# Antibody Fv substitutions against a Hyloidea methyltransferase domain protein

The target is a methyltransferase type 11 domain-containing protein from Hyloidea.

Target sequence: MTEPIDLPPADCIINVCLLDIISNDQDDFIRNLRKFSKLLKPGGHFIFIGLLGITCFTLHKEKFHMLTYNEDFVRKAFIGEGFTIDFCEVKKRTAESDLTDYKGVIFIAAHKQK

Starting Fv, numbered sequentially along each chain: VH: QVQLVQSGAEVKKPGSSVKVSCKASGGFSDYSIASWVRQAPGQGLEWMGWIRPATGATNYAQKFQGRVIITADESSNTAYMELNSLKSEDTAVYYCAKMWFFDPSLPDDDDLEDFNIWGQGTMVTVSS VL: DIVLTQTPLSLPVSLGDQASISCRSSQSLANEFGDNELHWYLQKPGQSPKLLIYKASNRFSGVPDRFSGSGSGTDFTLKISRVEAEDLGVYFCSQDKFGPLITFGAGTKLELK

All structures and effects on binding described here come from computation, not experiment.

## 1. Light N31D

Light N31, in CDR-L1, only grazes target N70 and D72. With aspartate here, predicted binding is improved. Light D31 hydrogen-bonds to target loop residue N70, probably because its carboxylate is a good acceptor for that amide. This candidate becomes the reference.

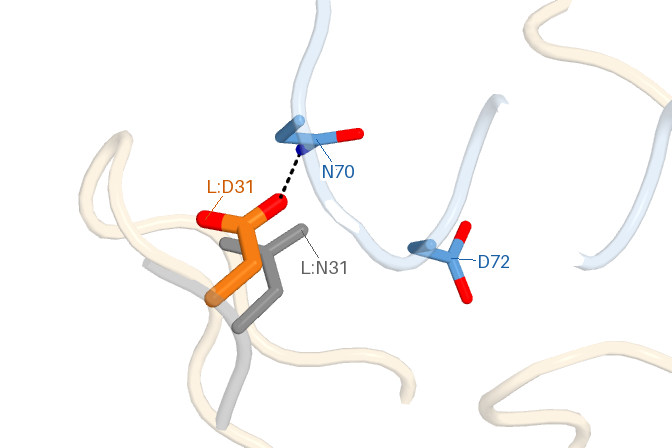
Light N31D beside target N70 and D72, with the old side chain gray, the new one orange and target residues blue. Throughout, dashed lines are the polar contacts of just the one model drawn; the text follows the consensus of the predictions, so the two can differ.

## 2. Heavy F102Y, light E37S and light F98Y

Heavy F102 (CDR-H3) packs against target I30, F73, K76 and A77. Light E37 (CDR-L1) salt-bridges to target K76 but lies against the similarly charged D72. Light F98 (CDR-L3) contacts target E71, D72 and R75. The candidate underperforms severely in silico and is discarded. It has no reliable pose; losing the salt bridge may contribute, but the three effects cannot be separated.

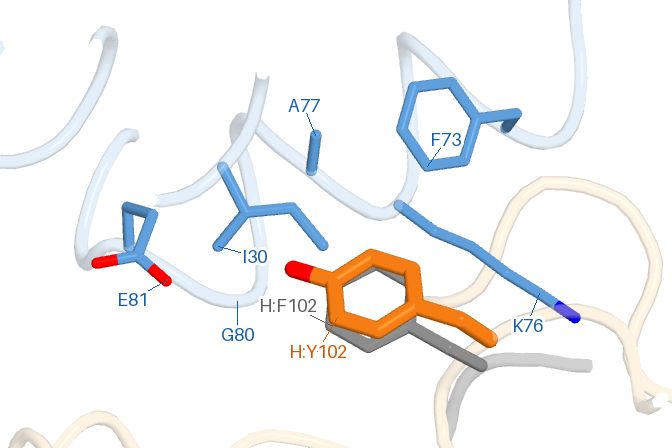
Heavy F102Y with target I30, F73, K76 and A77.

## 3. Heavy F101L and light F98Y

Heavy F101 (CDR-H3) rests on target K76, I79 and G80, and light F98 on target E71, D72 and R75. Predicted binding is stronger, and both substitutions enter the reference. Heavy L101 packs only against K76. Light Y98 keeps the backbone hydrogen bond to D72 and adds one to R75. The loops may sit better on this helix, although neither substitution can be credited alone.

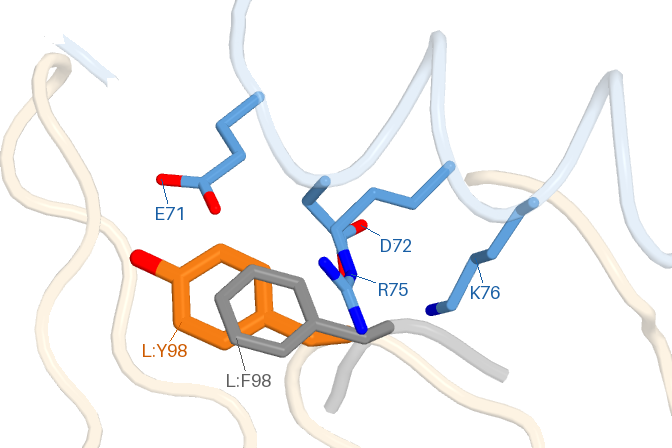
Light F98Y with target E71, D72, R75 and K76.

## 4. Heavy R52F, heavy T58N and light G99D

In CDR-H2, heavy R52 hydrogen-bonds to the target G80 backbone and salt-bridges to E81, close to the positive R34. The heavy T58 backbone bonds to target Q113, while light G99 (CDR-L3) brushes the target helix between D72 and I79. The predicted effect is strongly negative, and the reference stands. No dependable pose emerges. Phenylalanine cannot make the arginine's polar bonds, and replacing glycine may crowd the helix.

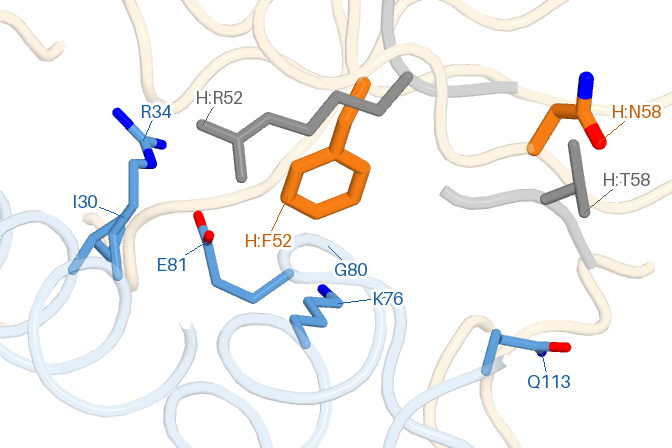
Heavy R52F and T58N with target R34, G80, E81 and Q113.

## 5. Heavy F102T, light Y98S and light P100Q

Heavy F102 covers target I30, F73, K76 and A77, light Y98 lies on target E71 and R75, and light P100 (CDR-L3) touches target I79. The combination is predicted to be highly damaging and is dropped. The complex cannot be modelled confidently. Exchanging two rings for small polar side chains plausibly removes too much packing, though no substitution is isolated.

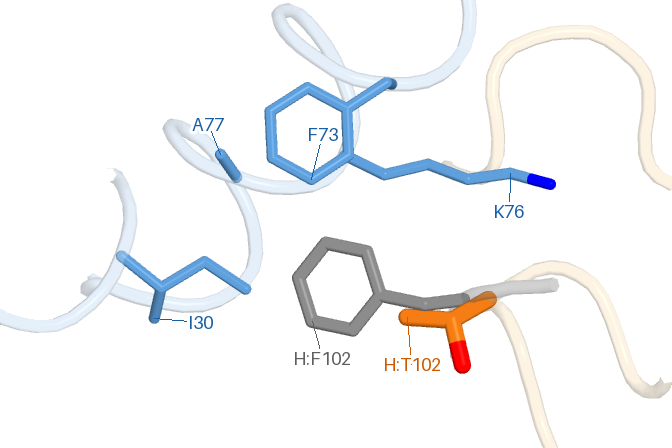
Heavy F102T, laid onto the reference pose, with target I30, F73, K76 and A77.

## 6. Heavy R52N, heavy F115M and light P100E

Heavy R52 bonds to target G80 and E81 near R34, heavy F115 (CDR-H3) has no persistent target contact, and light P100 meets target I79. This candidate outperforms the reference in silico and replaces it.

Heavy N52 keeps the bond to the G80 backbone, giving up both the salt bridge and the like-charge pairing with R34. Light E100 still touches I79, and heavy M115 makes no lasting contact. New hydrogen bonds join light Y98 to target E71 and the light D96 backbone to target K76. These bonds or reduced repulsion could explain the joint gain.

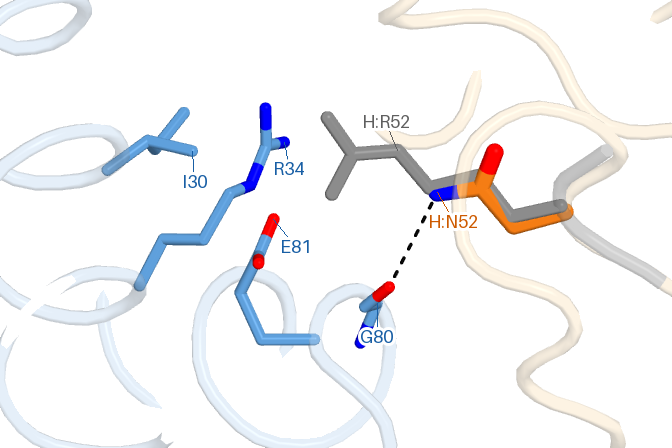
Heavy R52N with target R34, G80 and E81.

## 7. Heavy S105P

Heavy S105, in CDR-H3, has no steady contact with the target. Predicted binding is essentially unchanged with proline, so serine stays. Heavy P105 packs against target D27, but heavy Y31 loses target I30 and heavy F102 loses target A77, which may cancel the benefit.

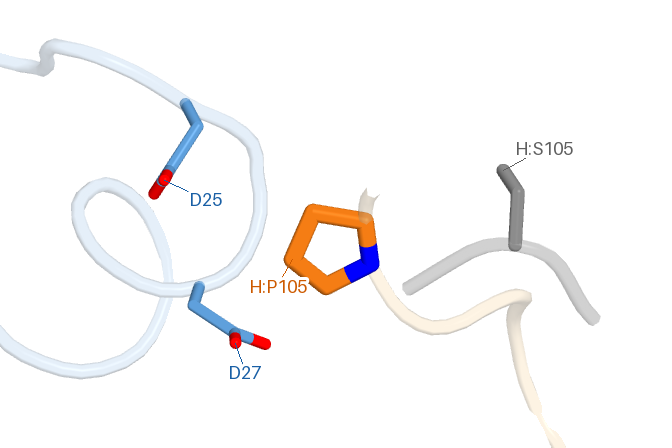
Heavy S105P, with the old binder laid onto the new pose, near target D25 and D27.

## 8. Heavy L101M, light Y98F and light G99E

Heavy L101 packs against target K76 and bonds to it through the backbone. Light Y98 hydrogen-bonds to target E71 and D72, and light G99 skims target K76 and I79. Predicted binding is much weaker, and none is kept. Without a trustworthy pose, the cause is uncertain. The tyrosine hydroxyl is lost, and an acid again replaces light G99, where there may be little room.

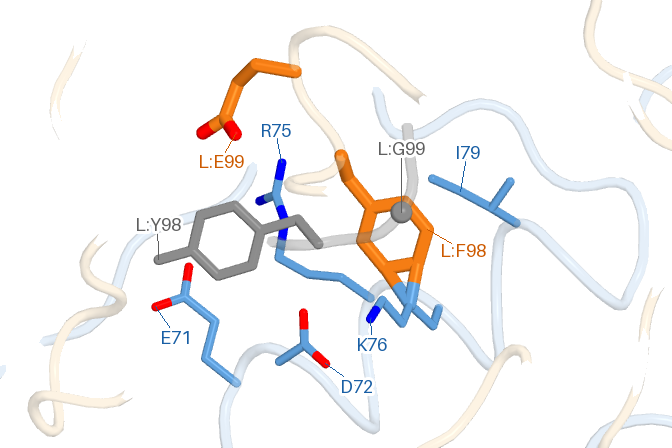
Light Y98F and G99E with target E71, D72, R75, K76 and I79.

## 9. Light D31E and light Y98I

Light D31 hydrogen-bonds to target N70, while light Y98 engages target E71, D72 and R75. Predicted binding is sharply reduced, leaving the reference in place. The longer light E31 loses the N70 bond and approaches the acidic E71 and D72, suggesting repulsion. Light I98 makes only glancing contacts. A new salt bridge from light E32 to target K92 does not compensate.

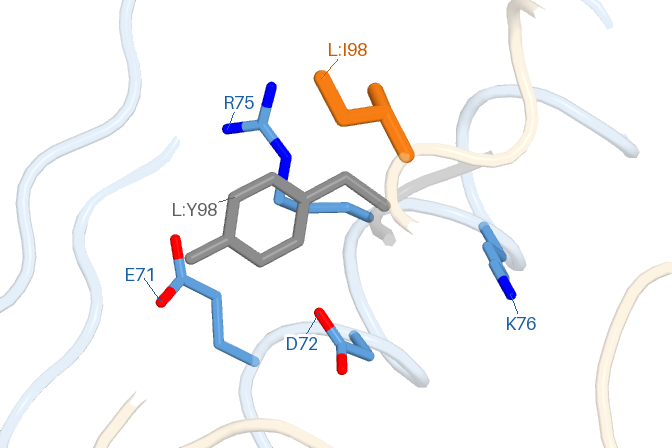
Light Y98I with target E71, D72, R75 and K76.

## 10. Light Y98N

Light Y98 spans target E71, D72 and R75, hydrogen-bonding to the first two. Asparagine is predicted to be tolerated, with no clear gain, and tyrosine is retained. Light N98 loses E71 but preserves the backbone bond to D72 and the packing against R75. Those contacts may matter more than the ring itself.

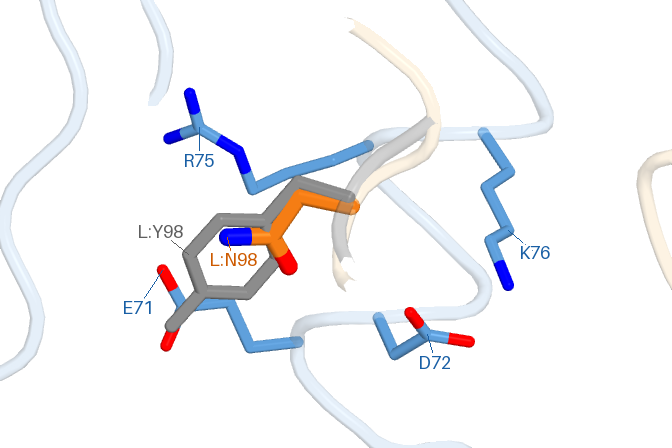
Light Y98N with target E71, D72, R75 and K76.

## 11. Light Y98T

Threonine replaces the same tyrosine over target E71, D72 and R75. The candidate falls far below the reference in silico and is rejected. Light T98 only brushes target R75, K76 and I79, and the D72 bond disappears. Size alone is an unlikely explanation, given asparagine. Threonine, like isoleucine, branches at the β-carbon, which may disfavor the loop conformation that makes this bond.

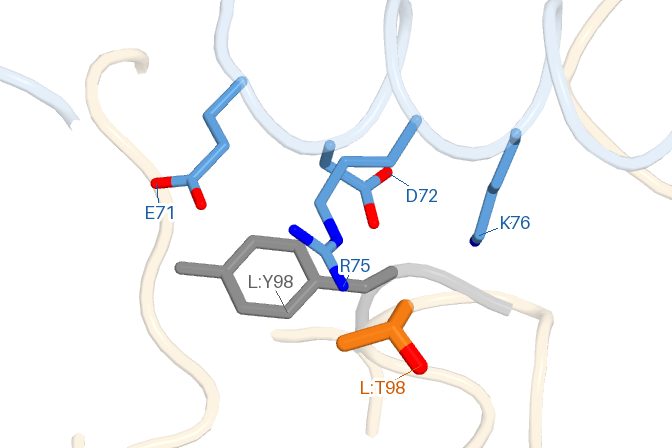
Light Y98T with target E71, D72, R75 and K76.

## 12. Heavy W50V

Heavy W50, in CDR-H2, packs against target I79. Valine has a large negative predicted effect, so tryptophan remains. No convincing pose is obtained. Valine is probably too short to cover this hydrophobic helix residue, and the indole may also support neighboring binder loops.

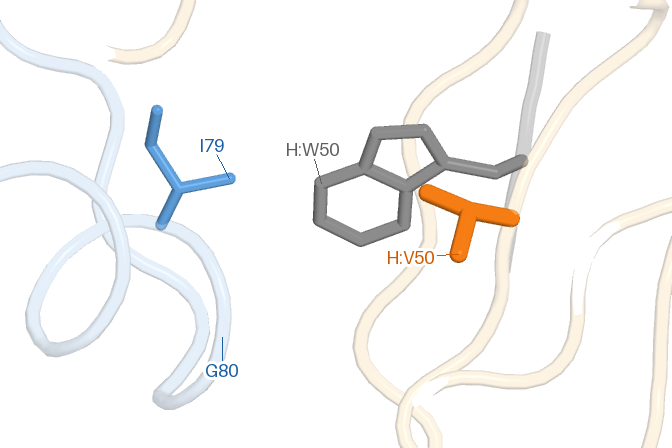
Heavy W50V with target I79 and G80.

## 13. Heavy F102Y

Heavy F102 sits against target I30, F73, K76 and A77, where two helices meet. Tyrosine alone is predicted to be advantageous and joins the reference. Heavy Y102 keeps I30, F73 and K76. Heavy S105 now packs against target D25 and hydrogen-bonds to Q26 and D27, while heavy Y31 loses its packing on D27 and I30. The gain may therefore come from a resettled CDR-H3.

Both tyrosines of candidate 2 have now appeared in improved designs. This casts suspicion on light E37S, although the backgrounds differ.

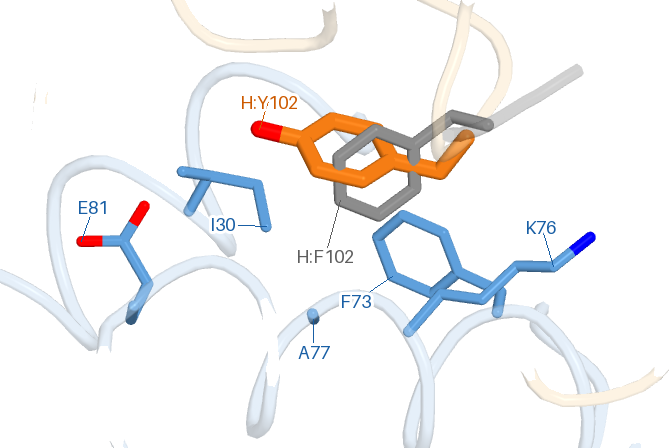
Heavy F102Y with target I30, F73, K76, A77 and E81.

## 14. Heavy D30E, heavy S105M and light D96E

Heavy D30 (CDR-H1) salt-bridges to target R34, heavy S105 bonds to target Q26 and D27, and light D96 (CDR-L3) salt-bridges to target K76. Predicted binding is weaker, and the reference is unchanged. Heavy E30 keeps its bridge, but heavy M105 merely packs against Q26 and light E96 retains only a backbone bond to K76. These polar losses appear to outweigh a new bridge from light E100 to target R75.

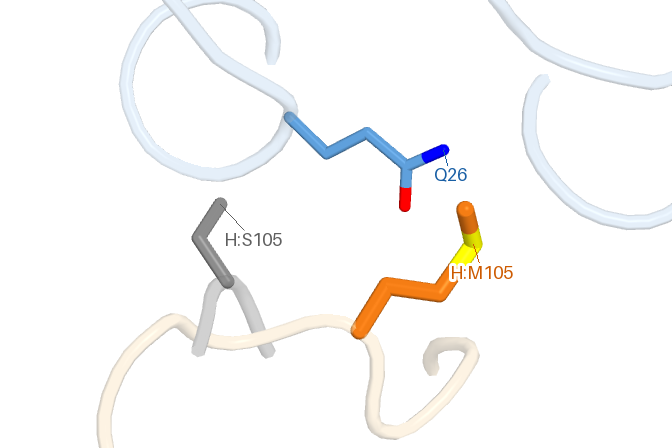
Heavy S105M, with the old binder laid onto the new pose, beside target Q26.

## 15. Heavy L101I and light Y98D

Heavy L101 leans on target K76, and light Y98 on target E71, D72 and R75. The pair is predicted to be very damaging and is not adopted. Heavy I101 makes a backbone bond to K76, and light D98 salt-bridges to R75 but loses E71 and D72. The pose shifts, costing heavy S105 its bond to target Q26. Repulsion from the two target acids may contribute, as may the branched isoleucine.

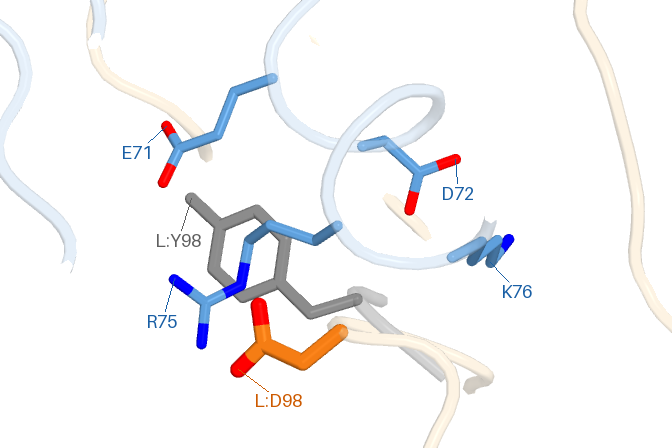
Light Y98D with target E71, D72, R75 and K76.

## Final design and what the predictions favor

Candidate 13 is the best overall, with a confidently modelled interface and far stronger predicted binding than the start. It carries heavy R52N, F101L, F102Y and F115M, and light N31D, F98Y and P100E.

Final sequence: VH: QVQLVQSGAEVKKPGSSVKVSCKASGGFSDYSIASWVRQAPGQGLEWMGWINPATGATNYAQKFQGRVIITADESSNTAYMELNSLKSEDTAVYYCAKMWLYDPSLPDDDDLEDMNIWGQGTMVTVSS VL: DIVLTQTPLSLPVSLGDQASISCRSSQSLADEFGDNELHWYLQKPGQSPKLLIYKASNRFSGVPDRFSGSGSGTDFTLKISRVEAEDLGVYFCSQDKYGELITFGAGTKLELK

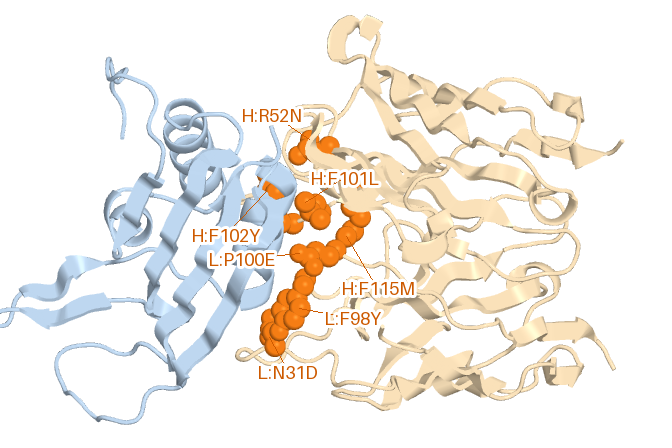
The final complex, with the target pale blue, the binder pale orange and side chains that differ from the start as orange spheres.

The predictions favor a binder centered on the target helix from E71 to E81. Large aromatics suit its hydrophobic patches: tryptophan at heavy 50 over target I79, and tyrosine at heavy 102 against target I30, F73 and K76. Light 98 should preserve the backbone bond to target D72 and packing on R75, as tyrosine and asparagine do.

Around this core, the models favor aspartate at light 31 for target N70, asparagine at heavy 52 for the target G80 backbone, and serine at heavy 105 for target Q26 and D27. Acids at light 37 and 96 pair with target K76, and one at heavy 30 with target R34.

The clearest substitutions to avoid are heavy W50V and light Y98T. Evidence from combined substitutions also cautions against isoleucine or aspartate at light 98, acids at light 99, lengthening light D31 toward the target's acids, and removing the charge of light E37.